Shaping a minibinder for a phage head-tail adaptor

The binder covers a patch of a phage head-tail adaptor where strands and loops present a mix of hydrophobic and charged side chains. It is a helical minibinder of 82 residues. All structures and effects on binding here are computed rather than measured, reflecting how a structure prediction model judges the interface.

Target sequence: MGLRKQHTIRRFADGAYIKGRWQQGTETQTLVIAASVQPIRNDERENLPEGKRMGRAVKIYTDALLRVDDNMGDVLLWLGTEYRIIAQARFQMGIISHYRYYAVSEQP

Starting binder sequence: SELRRLLREIDDLRRRLPGMSEAEQRREARALRRQQQAYIERNPEGYDPARARRFNAIMAGFPVEVQLAALERTAKRLERMQ

Round 1 tries F55Y in the binder's third helix, and predicted binding stays about the same. Phe55 rests against the target's Asp70 and Ile86. Tyrosine keeps those contacts and adds a hydrogen bond to the backbone of Ile86, while binder Arg30 loses its salt bridge to target Glu50. An added bond need not bring a net gain, and the starting design remains the best design so far.

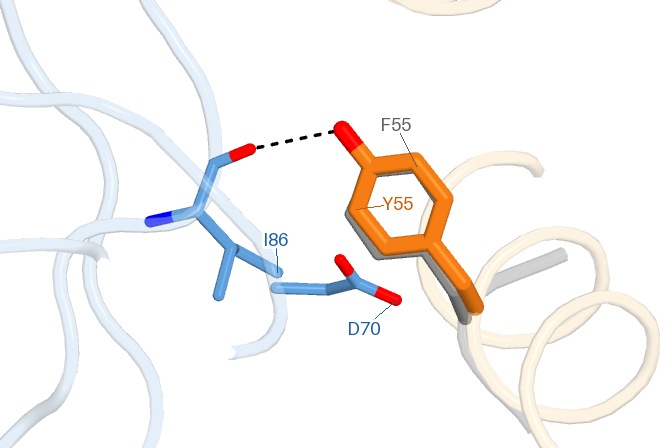
F55Y beside target Asp70 and Ile86, with the old side chain in gray, the new one in orange and target residues in blue. The close-ups each come from a single predicted structure, whose polar contacts are dashed; the text counts only contacts that most of the models share.

Round 2 makes R51P in the same helix, which is predicted to impair binding. Arg51 donates a hydrogen bond to the target's Asn71, and with proline the binder has no reliable placement. Proline cannot supply that bond and may also strain the helix, so arginine stays.

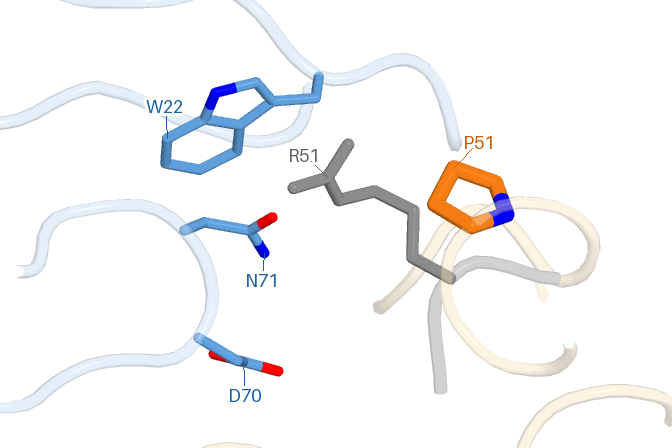
R51P with target Trp22, Asp70 and Asn71.

In round 3, R14E reverses a charge in the first helix, and the modelled interaction gets weaker. Arg14 lies against the target's Arg90, so glutamate might seem a natural way to turn repulsion into attraction. Yet the variant cannot be docked with confidence, and the contacts do not explain why. The mutation is dropped.

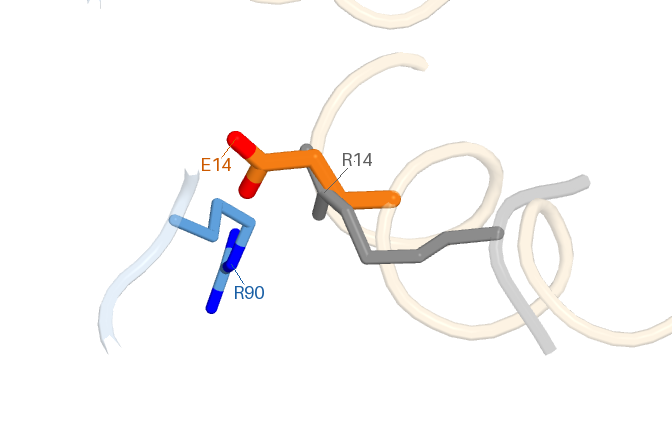
R14E near target Arg90, overlaid on the earlier design's pose.

Round 4 combines E45I/E65D/R77E, and the modelled interface deteriorates sharply. Binder Glu45, in a loop, only grazes target Tyr17, as Glu65 in the fourth helix does target Ala89. Arg77, further along that helix, forms salt bridges with the target's Asp69 and Asp70. Facing this acidic pair with glutamate is a likely cause, but the variant's position is uncertain and no mutation is tested alone. All are discarded.

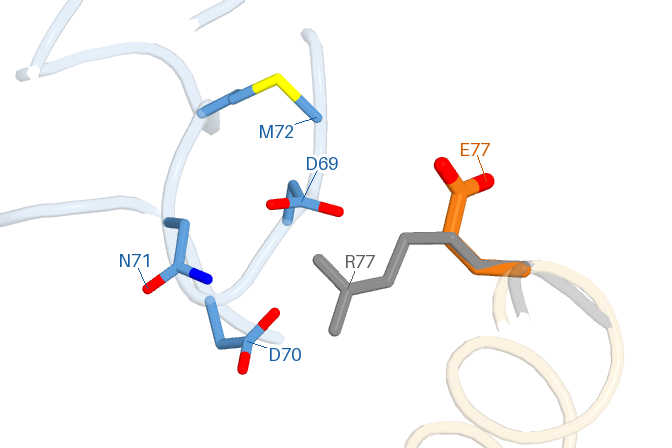
R77E with target Asp69, Asp70, Asn71 and Met72, overlaid on the earlier design's pose.

Round 5 tests R51Y, and the variant is expected to be a weaker binder. The model finds no dependable arrangement to replace the one in which Arg51 bonds to target Asn71. Tyrosine can form hydrogen bonds, but its rigid, uncharged ring may be a poor substitute for a flexible, positive side chain. It is not kept.

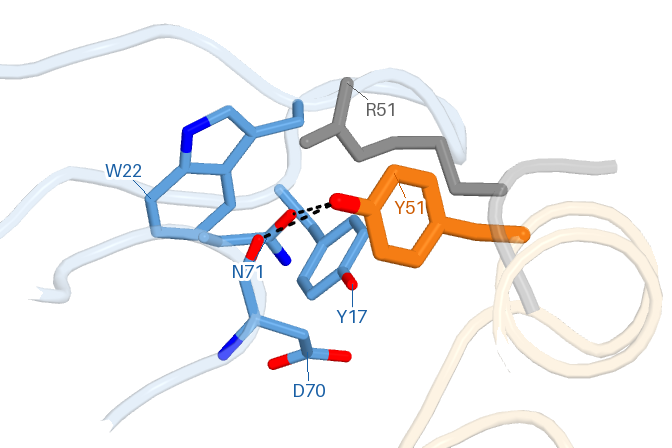
R51Y with target Tyr17, Trp22, Asp70 and Asn71.

Round 6 places F62N in the loop between the third and fourth helices, and it is predicted to impair binding severely. Phe62 nestles among the target's Met54, Ile86 and Tyr102, whereas the asparagine variant has no clear binding position. A small polar side chain probably cannot cover this hydrophobic patch, so phenylalanine is retained.

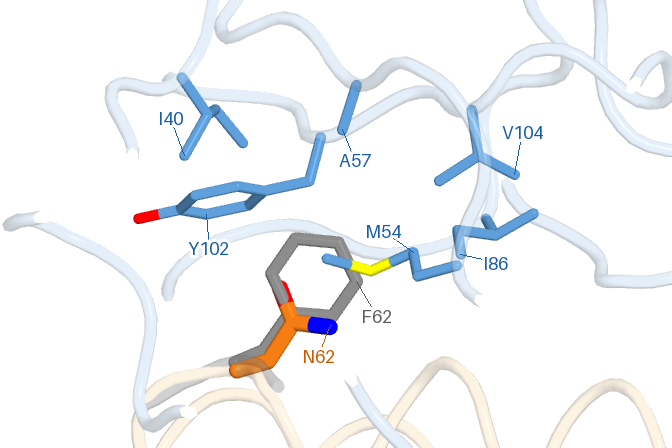
F62N among target Ile40, Met54, Ala57, Ile86, Tyr102 and Val104, overlaid on the earlier design's pose.

With R14Q in round 7, the modelled interaction is essentially unchanged. Glutamine removes the like charge next to target Arg90 but makes no lasting contact. Elsewhere, binder Arg30 parts from target Glu50, binder Phe62 from target Met54, and binder Arg73 from the backbone of target Ile86. These losses may offset any relief from repulsion, and the starting design stands.

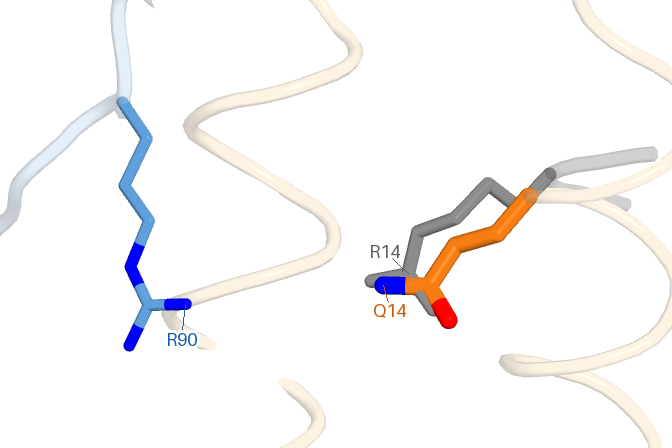
R14Q near target Arg90.

Round 8 introduces R51L, and the modelled interface deteriorates. Leucine suits a helix, but its side chain cannot reproduce the hydrogen bond to target Asn71, and the binder's placement becomes uncertain. Taken with proline and tyrosine, this suggests that the position needs arginine's polar reach or charge. Leucine is set aside.

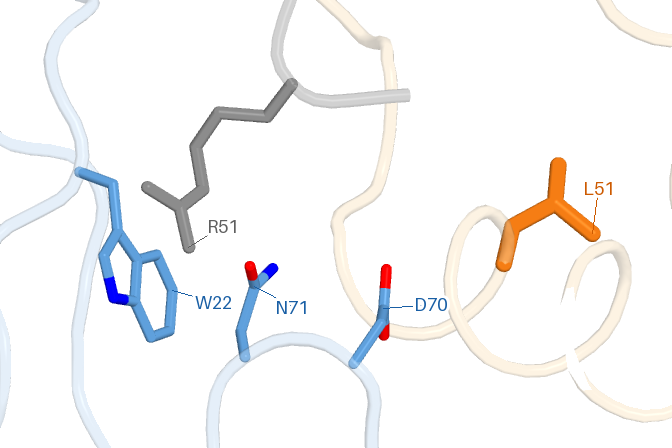
R51L with target Trp22, Asp70 and Asn71, overlaid on the earlier design's pose.

Round 9 makes Y47L in the loop before the third helix, giving what is expected to be a weaker binder. Tyr47 both leans on the target's Asp70 and hydrogen bonds to it, while the leucine variant yields no convincing complex. A purely hydrophobic group probably suits this acidic neighbour poorly, and it is not adopted.

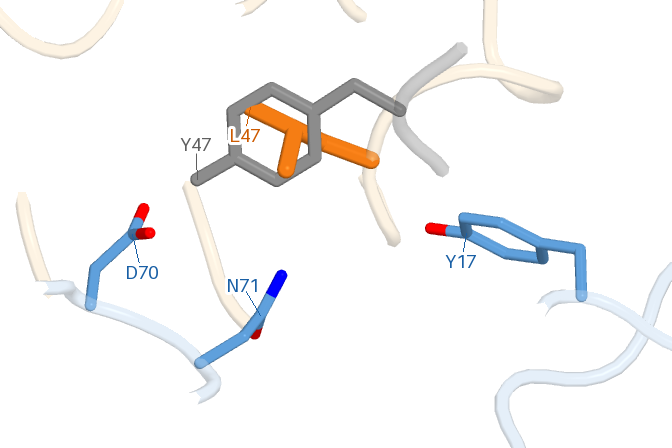
Y47L with target Tyr17, Asp70 and Asn71.

Round 10 applies R26P/G46E/R73D, and the modelled interaction gets weaker. Beforehand, Arg26 in the binder's second helix touches target Glu46, and binder Gly46 brushes target Tyr17 from a loop. Arg73 in the fourth helix meets target Val68 and bonds to the backbone of target Ile86. The variant cannot be positioned reliably and is rejected. Proline within a helix and aspartate near an acidic target loop are both plausible causes, but the effects cannot be separated.

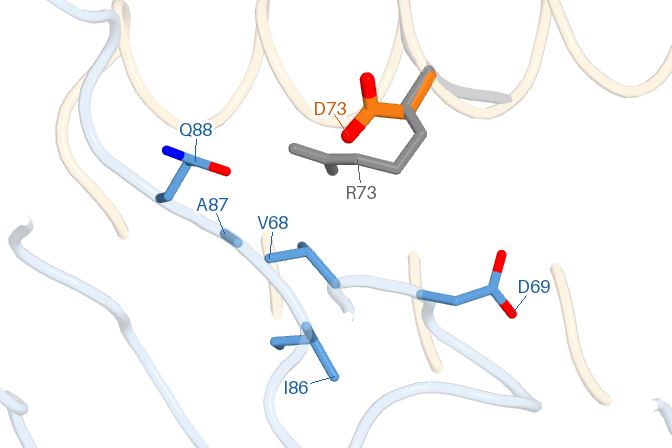
R73D with target Val68, Asp69, Ile86 and Gln88, overlaid on the earlier design's pose.

Round 11 applies Y47H/I58V/E79L, and the modelled interface improves. His47 preserves the hydrogen bond to target Asp70, rests against target Asn71 and gains a backbone hydrogen bond with target Trp22. In the third helix, Val58 keeps isoleucine's contact with target Met54 and adds target Val104. Position 79 in the fourth helix makes no stable contact before or after. The binder's loop also changes its grip: Pro44 and Glu45 meet target Tyr17 in place of Asp48, and Pro44 forms a backbone hydrogen bond with target Trp22. Binder Arg30 loses its salt bridge. No single mutation can take the credit, and together they give the best design so far.

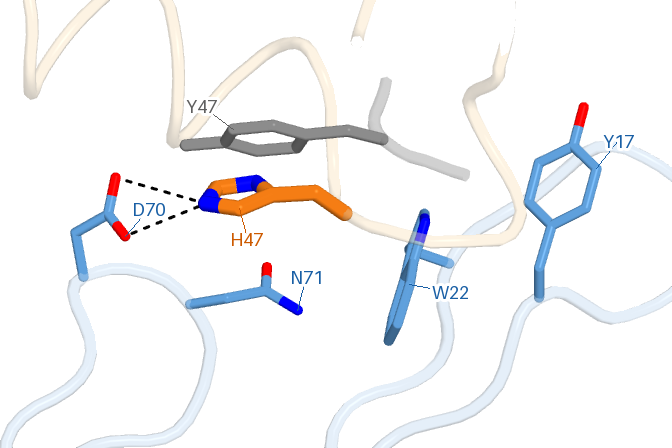
Y47H with target Tyr17, Trp22, Asp70 and Asn71.

In round 12, R54E in the third helix is predicted to impair binding greatly. Binder Arg54 has no consistent partner on the target, so direct contacts do not explain why the glutamate variant lacks a well-defined placement. Repulsion from the target's acidic loops is one possibility. Arginine remains.

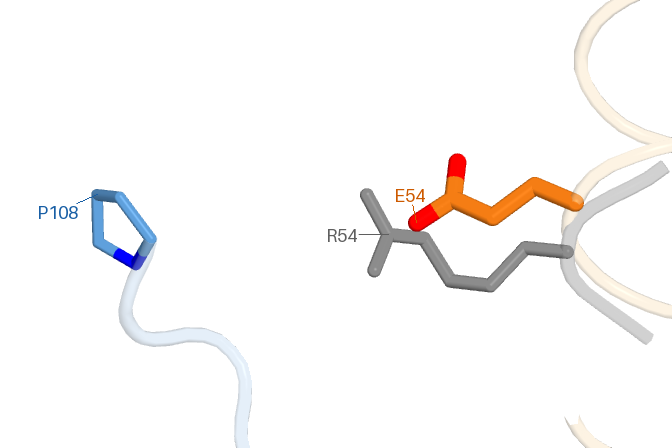
R54E near target Pro108.

Round 13 tries R30A in the second helix, and the modelled interaction gets stronger. Neither arginine nor alanine holds a contact here in this background, so the effect appears indirect. Binder His47 gains packing against target Asp70 and a hydrogen bond to target Asn71, and binder Phe55 reaches target Arg84, although binder Arg51 no longer leans on Asn71. Ala30 is carried forward.

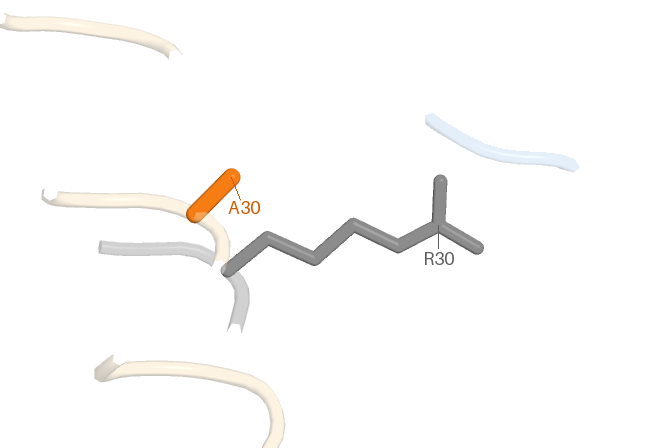
R30A, with no target residue close enough to be drawn.

Round 14 tests R51N, which is expected to make a weaker binder. In the best design so far, Arg51 forms a salt bridge with target Glu106, despite the nearby positive charge of target Arg84. Asparagine touches and hydrogen bonds to target Asn71 but gives up the bridge. Binder Met59 picks up target Ile86, while His47 loses its newly gained contacts and Arg77 its packing on target Asp69. A bond to Asn71 thus seems insufficient. Arginine is kept, and its length and positive charge could explain why it outperforms every replacement tried.

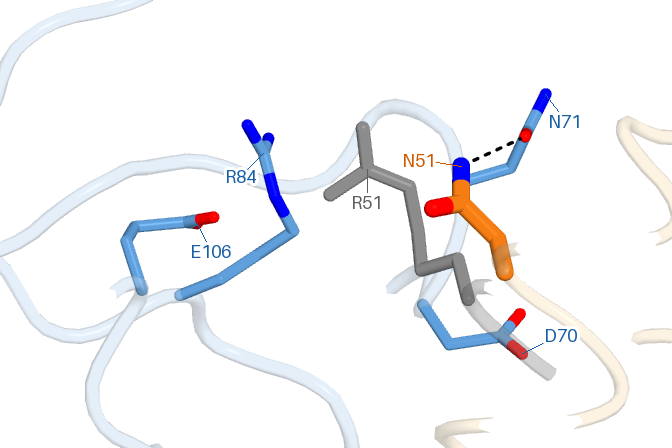
R51N with target Asp70, Asn71, Arg84 and Glu106.

Round 15 puts P44K in the loop before the third helix, and it is predicted to improve binding. Pro44 sits against target Tyr17 and has a backbone hydrogen bond with target Trp22, whereas lysine merely skims Tyr17. The gains lie nearby: binder Glu45 forms a backbone hydrogen bond with Tyr17, binder His47 settles against Trp22, and binder Arg51 bonds to the backbone of target Asp70. Meanwhile His47 releases Asp70, and binder Asp48 leaves Trp22. Removing proline may let the loop fit more comfortably, and Lys44 joins the best design so far.

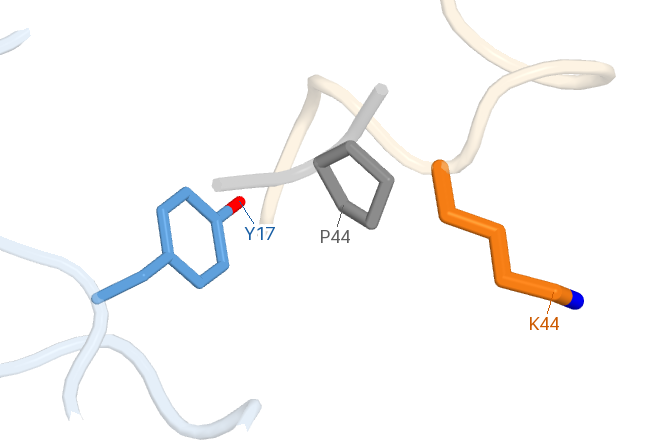
P44K beside target Tyr17.

With F55R in round 16, the modelled interface improves. Phe55 at this stage lies against the target's Arg84, Ile86 and Val104. Arginine keeps the Ile86 contact while reaching target Asp70 to form a salt bridge. Binder Lys44 now rests on target Tyr17, and binder Glu45 trades its bond with Tyr17 for a backbone pairing with target Gly20 and contact with target Arg21. Since tyrosine made little difference in the starting design, charge may be the useful addition. The mutation is kept.

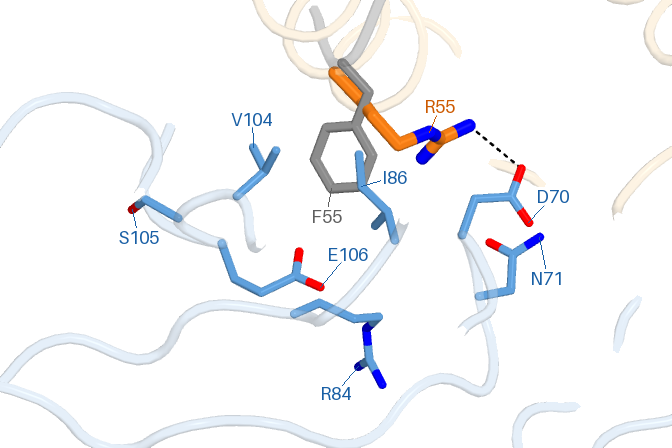
F55R with target Asp70, Arg84, Ile86, Val104 and Glu106.

The best design overall carries R30A/P44K/Y47H/F55R/I58V/E79L and is predicted to bind far better than the starting design, with a confidently modelled interface.

Final binder sequence: SELRRLLREIDDLRRRLPGMSEAEQRREAAALRRQQQAYIERNKEGHDPARARRRNAVMAGFPVEVQLAALERTAKRLLRMQ

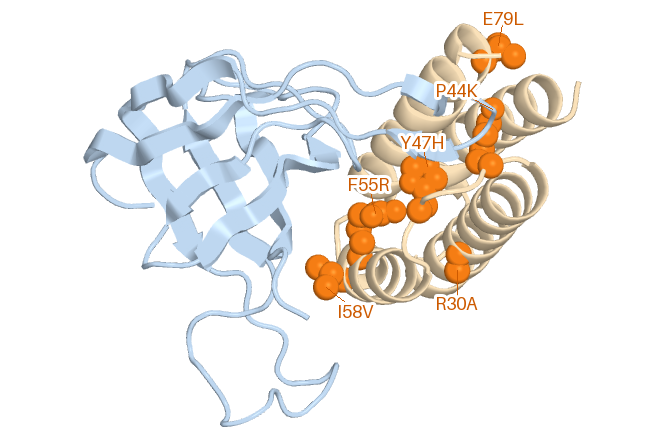
The whole final complex, with the target in pale blue, the binder in pale orange and side chains that differ from the start as orange spheres.

Against this target, the predictions favor a hydrophobic centre bordered by complementary charges. Binder position 62 suits a large nonpolar side chain, with phenylalanine covering the target's Ile40, Ala57, Ile86, Tyr102 and Val104, supported by binder Val58, Met59 and Val66. Positions 51, 55 and 77 suit long positive side chains, their arginines pairing with target Glu106, Asp70 and Asp69 respectively, while binder Glu72 pairs with target Arg90. Beside the target's Tyr17 and Trp22, the favored binder loop has a ring capable of hydrogen bonding at position 47 and lysine rather than proline at 44.

The predictions disfavor a small polar residue at binder position 62, leucine at 47 and uncharged replacements at 51. They also argue against acidic side chains at 14 and 54, and possibly at 73 and 77, where charge reversal is tested only alongside other mutations.